# Side-chain requirements of a minibinder for a flavin-dependent oxidoreductase

An exposed β-strand poses a double chemical problem: its backbone needs hydrogen-bond partners, while the nonpolar side chains around it need cover that does not strand nearby charges away from water. Such a site occurs on the target considered here, an LLM class flavin-dependent oxidoreductase from Actinomycetes, whose sequence may represent a single domain. All structures and outcomes below are computed with a structural model, and remain plausible predictions without experimental confirmation.

Target sequence: MRLDVQPWGATIGEVVEAARAAESAGAGVAWTPELHRSAPVVAAAIAAGTSTIGVGTGIALAFARSAMLTALTAADLDELSGGRFRLGLGTGVSRLNQDWHGVEFAKPVARMRDSVAIIRAVEAGGDPIVHEGSDPLRSAAGGGPIRRPARGSRSTWPRSARRCCA

Starting minibinder, 82 residues: MTEFRKAGEVLVEDGRIVEYSYVLDDNFILVAVRDPKNDDTVVVVVPKKNLDVEVEVVFDGSAYVLFVHRDEDGVSVDLEEL

Co-folded model of the target and the binder:
């Protein structure tokens, strides 16, 4: 069973180094959050600097970009990574959306549903996007999922959550 | 190195986030951060040396800044909800 991780670094180069260390240790997916960095940009850097580890946004802010731009971004990251990209999309919290991005945070469930519909329409007409479950944009826990402990003697360690919030 | 140990506990509004640490290699450690509200865990890869770092952790409906410190006896962690 593989463990998913969130690589940290003071620079994007250091994030990639942490992702490479996790890759060498057999981690499943490297997730990048969207607070003080653009998650898709960091995901691209990880994808370019690694060869086997999954790369994902955990989570990209659904309302900080148009759904069309998110779909295009995911398709580009899927191409760049050679199919290793996973789109984790979520609403975030009210403060982050309104205070940092100047985006209304009303009716997040309805807006997320609309965003998912647009993204799925782009998928039907374009490149495949890797996702989990019956809903391609589900993030059950909002953060980066952890699927497998790194320890062989601890088979009961917690598993990671899904990539998309509904 | 395969043994996890509890690095700290932080009581938050809807429960407790419990952190564990694990040595990844000569240069990095793992810090596990669990959100009991959603039964979710994020595992952060941070530098082993000079652990005075601020790490963003995002869960469903929550966001935190994780302050990872190194002292003489191990790793300690504080959280601030965003």
């Amino acid at each position: 069973m593989r463990l998913d991780v969130q690589p940290w670094g003071a620079t994007i180069g250091e994030v990639v180094e942490a992702a490479r260390a996790a890759e060498s240790a057999g981690a499943g997916v490297a997730w990048t959050p969207e607070l003080h960095r653009s998650a898709p940009v960091v995901a691209a850097a990880i994808a370019a600097g690694t060869s086997t580890i999954g790369v994902g946004t955990g989570i990209a802010l659904a309302f900080a970009r148009s759904a069309m731009l998110t779909a295009l971004t995911a398709a580009d990251l899927d191409e760049l990574s050679g199919g290793r990209f996973r789109l984790g999309l979520g609403t975030g919290v009210s403060r982050l959306n309104q205070d940092w991005h100047g985006v209304e945070f009303a009716k997040p469930v309805a807006r997320m549903r609309d965003s998912v519909a647009i993204i799925r329409a782009v998928e039907a007409g374009g490149d495949p996007i890797v996702h989990e479950g019956s809903d391609p944009l589900r993030s059950a826990a909002g953060g980066g999922p952890i699927r497998r402990p790194a320890r062989g003697s601890r088979s009961t360690w917690p598993r990671s959550a899904r990539r998309c919030c509904a | 190195m395969t043994e996890f140990r509890k690095a700290g506990e932080v009581l938050v509004e809807d429960g407790r986030i419990v952190e564990y640490s694990y040595v990844l290699d000569d240069n990095f450690i793992l810090v596990a951060v669990r959100d009991p509200k959603n039964d979710d865990t994020v595992v952060v890869v941070v530098p082993k040396k000079n652990l005075d770092v601020e790490v963003e952790v995002v869960f469903d409906g929550s966001a935190y800044v994780l302050f990872v410190h190194r002292d003489e006896d191990g790793v300690s962690v504080d959280l601030e909800e965003l």

Initially, Val43 and Val45 in the binder's fourth strand pair with the target backbone at Gln6 and Trp8. The fifth strand meets target Trp8, Leu35 and His36, while the second and third lie against the target helix bearing Glu17, Ala18 and Ala21. Each variant is made from, and compared with, the best design so far, called the incumbent. Substituted residues always belong to the binder.

(1) The first variant has threonine in place of Val42, tyrosine in place of Phe59 and leucine in place of Ser62. Val42 rests on target Gln6, Phe59 grazes target Gly142, and Ser62 has no lasting contact. The variant is less likely to bind, by the model. It cannot be placed reliably on the target, so the responsible substitution is unknown.

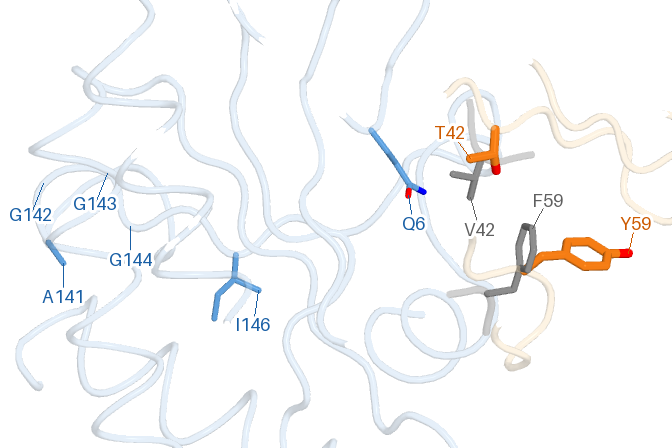
Threonine in place of Val42 and tyrosine in place of Phe59, with target Gln6 and Gly142; old side chains are gray, new ones orange and target residues blue. In every panel, a dashed line is a polar contact in that particular model; the discussion ignores those that don't recur across predictions.

(2) Glutamate in place of Asp40, which has no steady partner, accompanies valine in place of Phe59, near target Gly142. The pair is predicted to be strongly deleterious. No dependable pose emerges, and the sparse original contacts do not explain so large a loss.

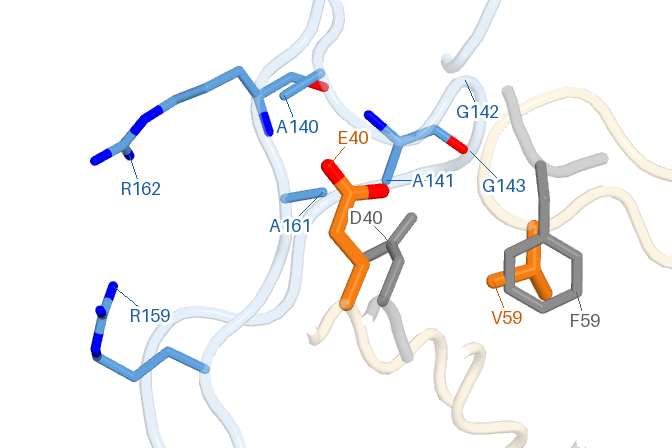
Glutamate in place of Asp40 and valine in place of Phe59, with target Gly142 and Arg162.

(3) Lysine stands in place of Tyr22, a second-strand residue without regular target contact. The substitution is predicted to be neutral, and the incumbent stays. Although the binder shifts, the lysine likewise finds no partner.

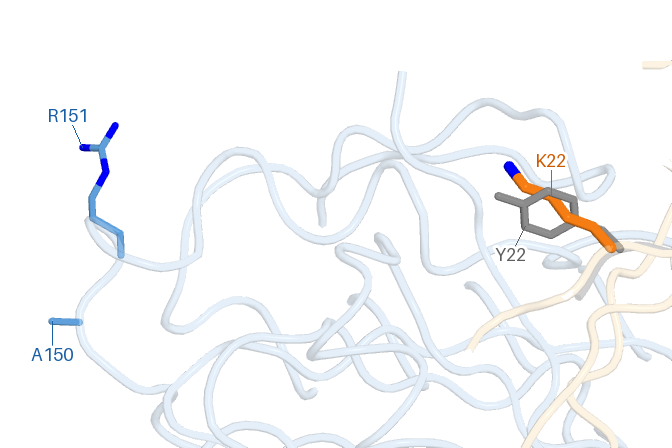
Lysine in place of Tyr22, with target Ala150 and Arg151.

(4) This variant carries serine in place of Phe28, which covers target Glu17, Ala18 and Ala21, and leucine in place of Val55, which touches target Trp8. The modelled interaction gets much weaker, leaving the pose uncertain. Serine may uncover the helix, or leucine may fit the indole poorly; the effects cannot be separated.

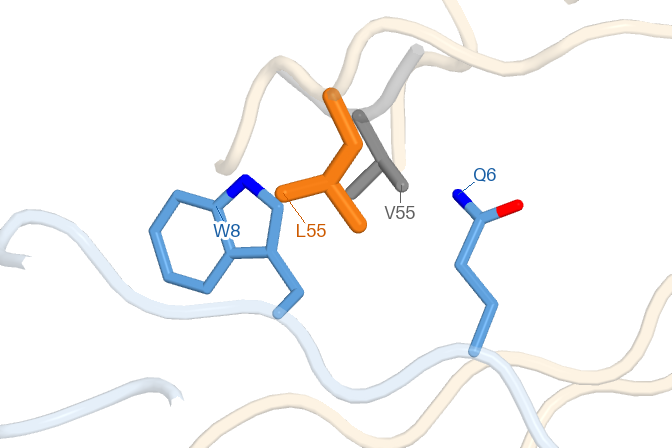
Leucine in place of Val55, with target Gln6 and Trp8.

(5) Phenylalanine appears in place of each of Val43, Val45 and Val55. On the target, the first valine meets Leu3 and Val5, the second Val5, Pro7 and Ala18, and the third Trp8. The combination is predicted to destabilize the complex severely. No reliable arrangement is found, plausibly because the rings are too bulky to let the strands approach within hydrogen-bonding distance.

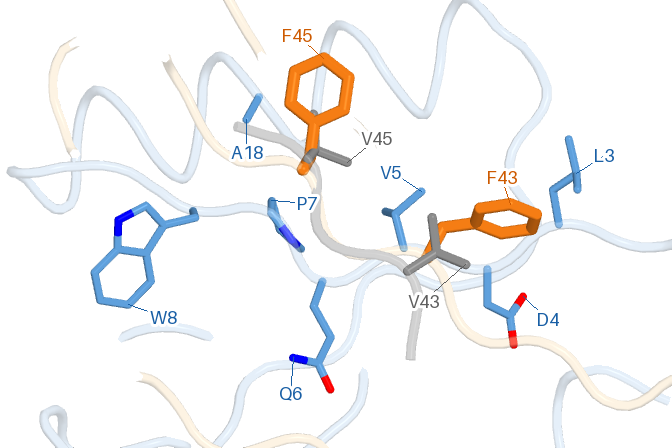
Phenylalanine in place of Val43 and Val45, with target Leu3 through Trp8 and Ala18.

(6) In the loops, isoleucine in place of Asn38 joins phenylalanine in place of Asp60. Only Asp60 has a steady contact, with target Gly142. The variant underperforms in silico and lacks a well-defined pose. Asparagine and aspartate often support turns, which hydrophobic replacements might disturb.

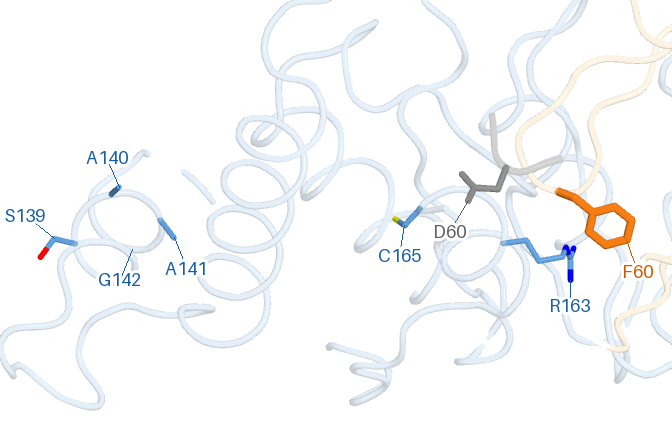
Phenylalanine in place of Asp60, with target Ser139 through Gly142.

(7) The sixth strand receives leucine in place of Ala63, which just reaches target Leu35. Predicted binding is essentially unchanged, and the substitution is not retained. The leucine lies against target Leu35 and binder Leu24 reaches target Ala25, but binder Val42 leaves target Gln6 and binder Glu54 loses its backbone hydrogen bond to target Trp8. Gains and losses may cancel.

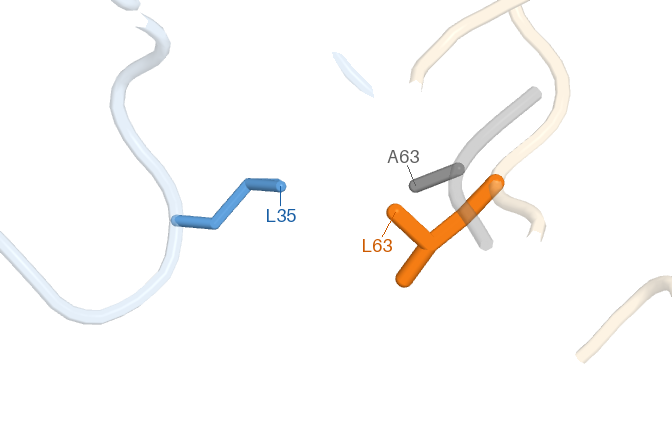
Leucine in place of Ala63, with target Leu35.

(8) Glutamate is introduced in place of Val58, a fifth-strand residue resting on target Leu35. By the model, this variant is more likely to bind, and it becomes the incumbent. The glutamate has no persistent partner; the binder shifts, bringing its Leu24 onto target Ala25 and its Val42 off target Gln6. The benefit may come from repositioning or from the added charge, but the contacts do not establish a cause.

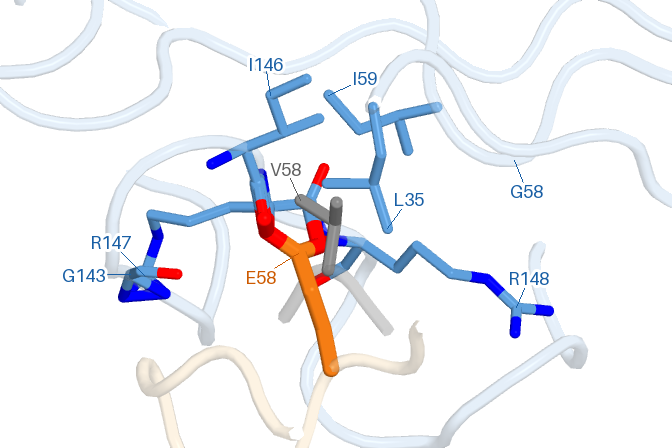
Glutamate in place of Val58, with target Leu35, Ile59, Arg147 and Arg148.

(9) Lysine in place of Leu30 is combined with asparagine in place of Asp39. Leu30 brushes target Leu3 and Val5, whereas Asp39 has no regular contact. The variant underperforms badly in silico, with no trustworthy pose. Holding a charge beside nonpolar residues is a plausible cost, although the lysine is not tested alone.

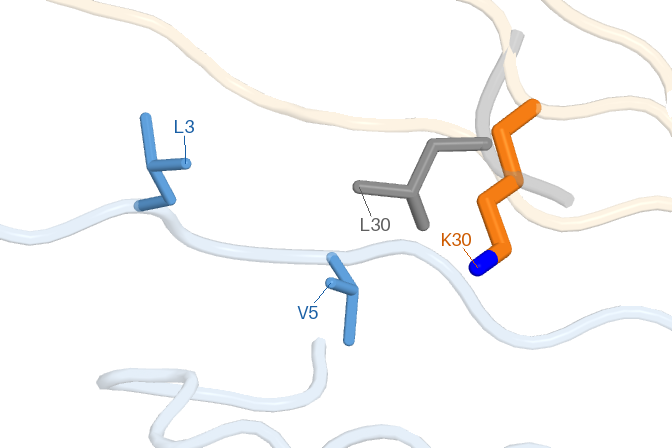
Lysine in place of Leu30, with target Leu3 and Val5.

(10) The fourth strand takes leucine in place of Pro47, which lies against target Trp8. This is predicted to destabilize the complex greatly. The binder's position becomes uncertain, suggesting that, in this sequence context, leucine cannot make up for the proline's packing or backbone restraint.

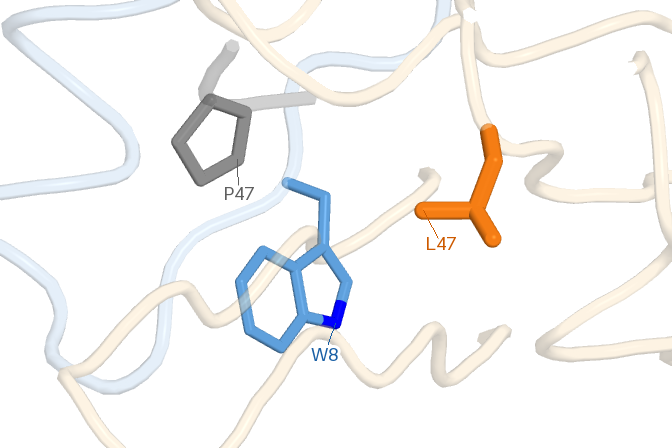
Leucine in place of Pro47, with target Trp8.

(11) Arginine in place of Lys49, a loop residue without steady contact, comes with proline in place of Glu56. That glutamate touches target Leu35 and hydrogen-bonds to target His36 and, through its backbone, target Gln6. The modelled interaction gets stronger, and both substitutions are kept. Pro56 preserves the backbone bond and sits against target Leu35 and His36, binder Leu82 reaches target Trp100, and Arg49 remains unpartnered. The rigid ring may suit this target loop, though its contribution is not isolated.

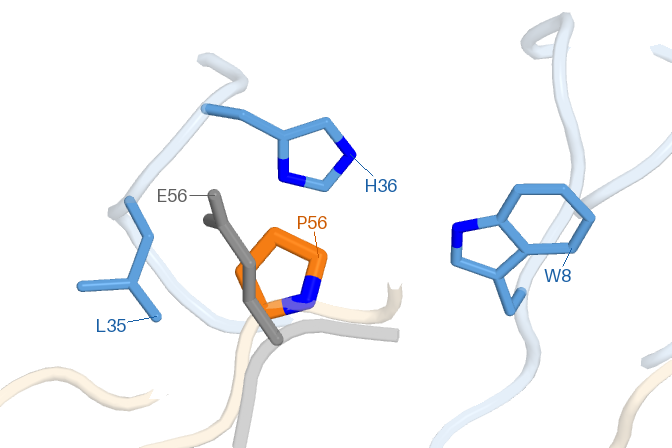
Proline in place of Glu56, with target Trp8, Leu35 and His36.

(12) Arginine in place of Asp40 reverses a charge that has no stable target partner. The predicted effect is deleterious. Arg40 is also unengaged, but the pose moves: binder Phe4 meets target Leu3 and binder Arg49 forms a salt bridge with target Glu14, while binder Leu24 leaves target Ala21 and Ala25 and binder Val45 leaves target Pro7. The penalty therefore seems indirect.

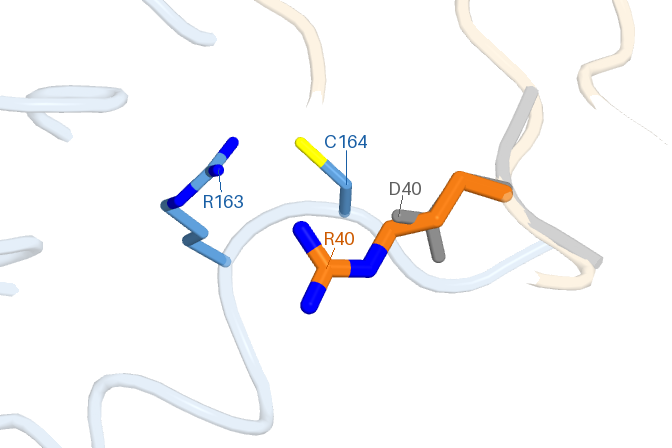
Arginine in place of Asp40, with target Arg163 and Cys164.

(13) Here arginine in place of Asp40 accompanies leucine in place of both Pro47 and Asn50. Of these, only Pro47 has a consistent contact, with target Trp8. The set is predicted to be neutral, so the incumbent stands. Leu47 moves to target Glu17 and Ala18, Leu50 covers target Trp8 and Glu14, and binder Val46 joins it on the tryptophan. Binder Arg49 pairs with target Glu17 and binder Phe4 meets target Leu3, while binder Leu24 leaves the helix and binder Phe28 loses target Glu17. The new packing may offset a cost from Arg40.

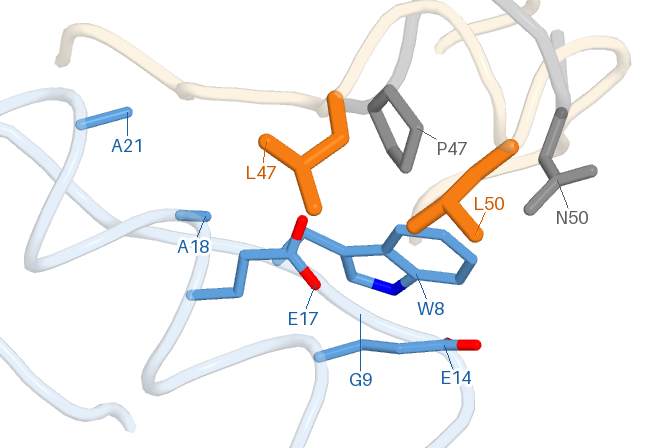
Leucine in place of Pro47 and Asn50, with target Trp8, Glu14, Glu17 and Ala18.

(14) Leucine is again in place of Pro47, the neighbor of target Trp8, and of the unengaged Asn50, now with Asp40 unchanged. The variant outperforms the incumbent in silico and replaces it. The contacts rearrange as in variant 13, including the salt bridge to target Glu17, which points to Arg40 as the liability there. Leu50 may make Leu47 acceptable by taking over coverage of target Trp8, although variant 10 also lacks Arg49 and Pro56.

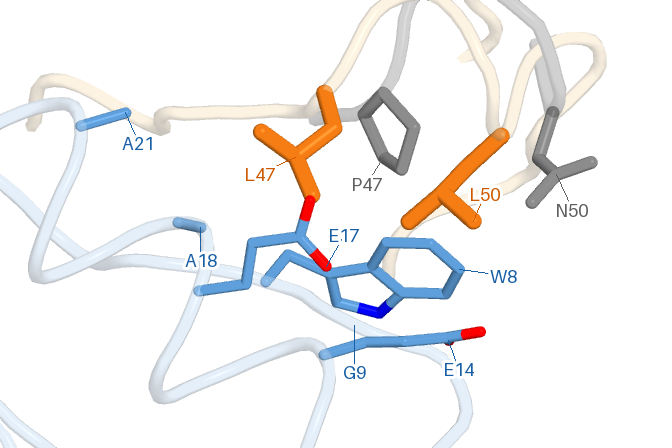
Leucine in place of Pro47 and Asn50, with target Trp8, Gly9 and helix residues including Glu14 and Ala18.

(15) Isoleucine stands in place of both Val42 and Val46, and alanine in place of Val53. Val42 skims target Gln6, and the others touch target Trp8. Together they are predicted to be beneficial and are carried forward. Each position keeps its partner, while binder Glu54 and Pro56 regain backbone hydrogen bonds to target Trp8 and Gln6, respectively, and binder Leu82 returns to target Trp100. Redistributing bulk around the indole may let the fifth strand settle closer.

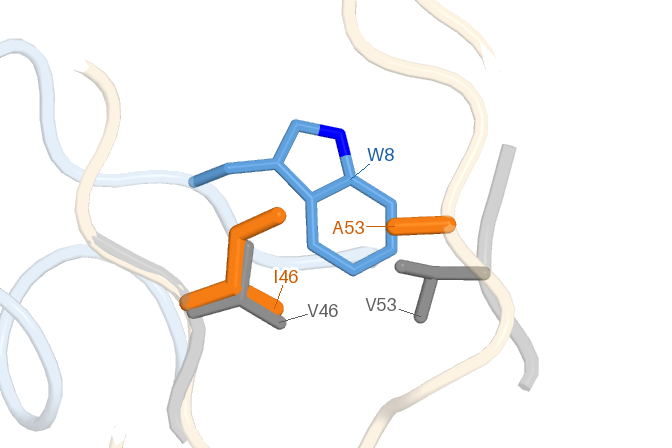
Isoleucine in place of Val46 and alanine in place of Val53, with target Trp8.

(16) This variant has histidine in place of Met1, leucine in place of Val23 and arginine in place of Asp40. Only Met1 regularly meets the target, at Ala25. The modelled interaction weakens. None of the new residues holds a contact; losing the methionine's packing may matter, but Arg40 could account for the decline by itself.

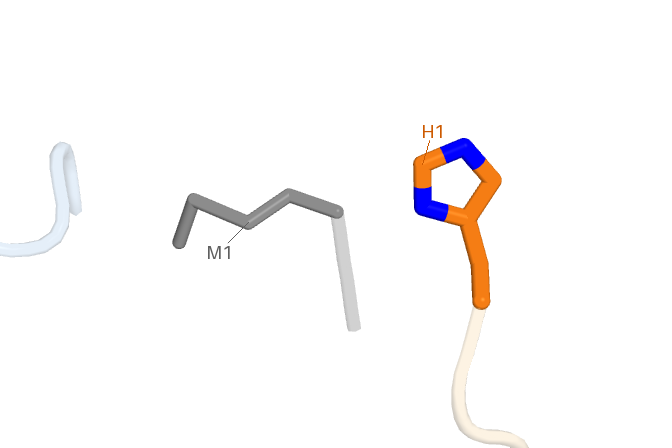
Histidine in place of Met1, with no target residue near enough to draw.

(17) Threonine in place of Asn38 and arginine in place of Asp40, both at unengaged positions, join isoleucine in place of Leu82. That terminal leucine touches target Trp100 and forms a backbone hydrogen bond to target Arg95. The model makes this variant less likely to bind. Ile82 keeps both interactions and the other positions gain none, so suspicion again falls on Arg40, without proof.

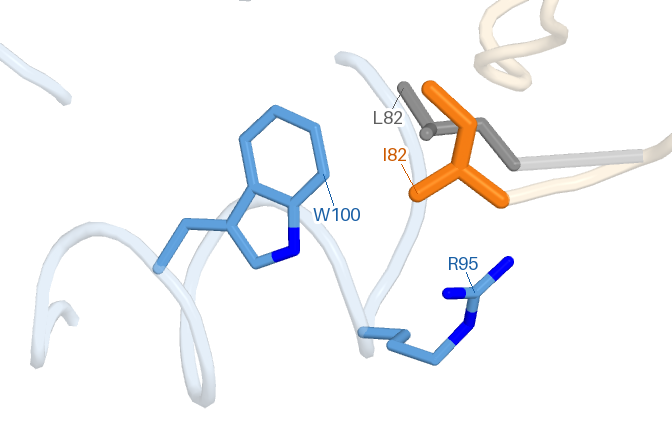
Isoleucine in place of Leu82, with target Arg95 and Trp100.

The best design overall is variant 15, which has a confidently modelled interface and far outperforms the starting design in silico. Its new residues are Ile42, Ile46, Leu47, Arg49, Leu50, Ala53, Pro56 and Glu58.

Final sequence: MTEFRKAGEVLVEDGRIVEYSYVLDDNFILVAVRDPKNDDTIVVVILKRLLDAEVPVEFDGSAYVLFVHRDEDGVSVDLEEL

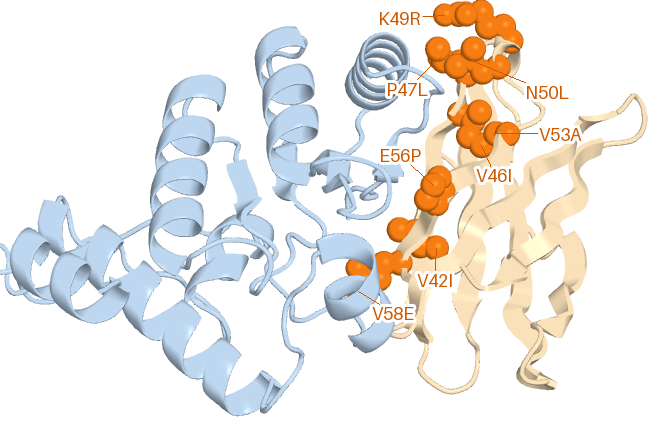
The final complex, with the target pale blue, the binder pale orange and side chains that differ from the start as orange spheres.

The predictions favor a binder that pairs with the target backbone at Gln6 and Trp8 through compact valines at positions 43 and 45, and surrounds target Trp8 with aliphatic side chains at 46, 50, 53 and 55. Along the target helix, they favor nonpolar cover from binder Met1, Phe28 and Leu47, with binder Arg49 answering target Glu17. Proline at 56 appears to suit target Leu35 and His36, a branched hydrophobic residue at 82 meets target Trp100, and glutamate is preferred to valine at 58 for unresolved reasons. The predictions disfavor arginine at 40, and leucine at 47 without the accompanying changes nearby. On the less direct evidence of combined substitutions, they also argue against aromatic bulk on the pairing strand, a small polar residue at 28 and a charge at 30.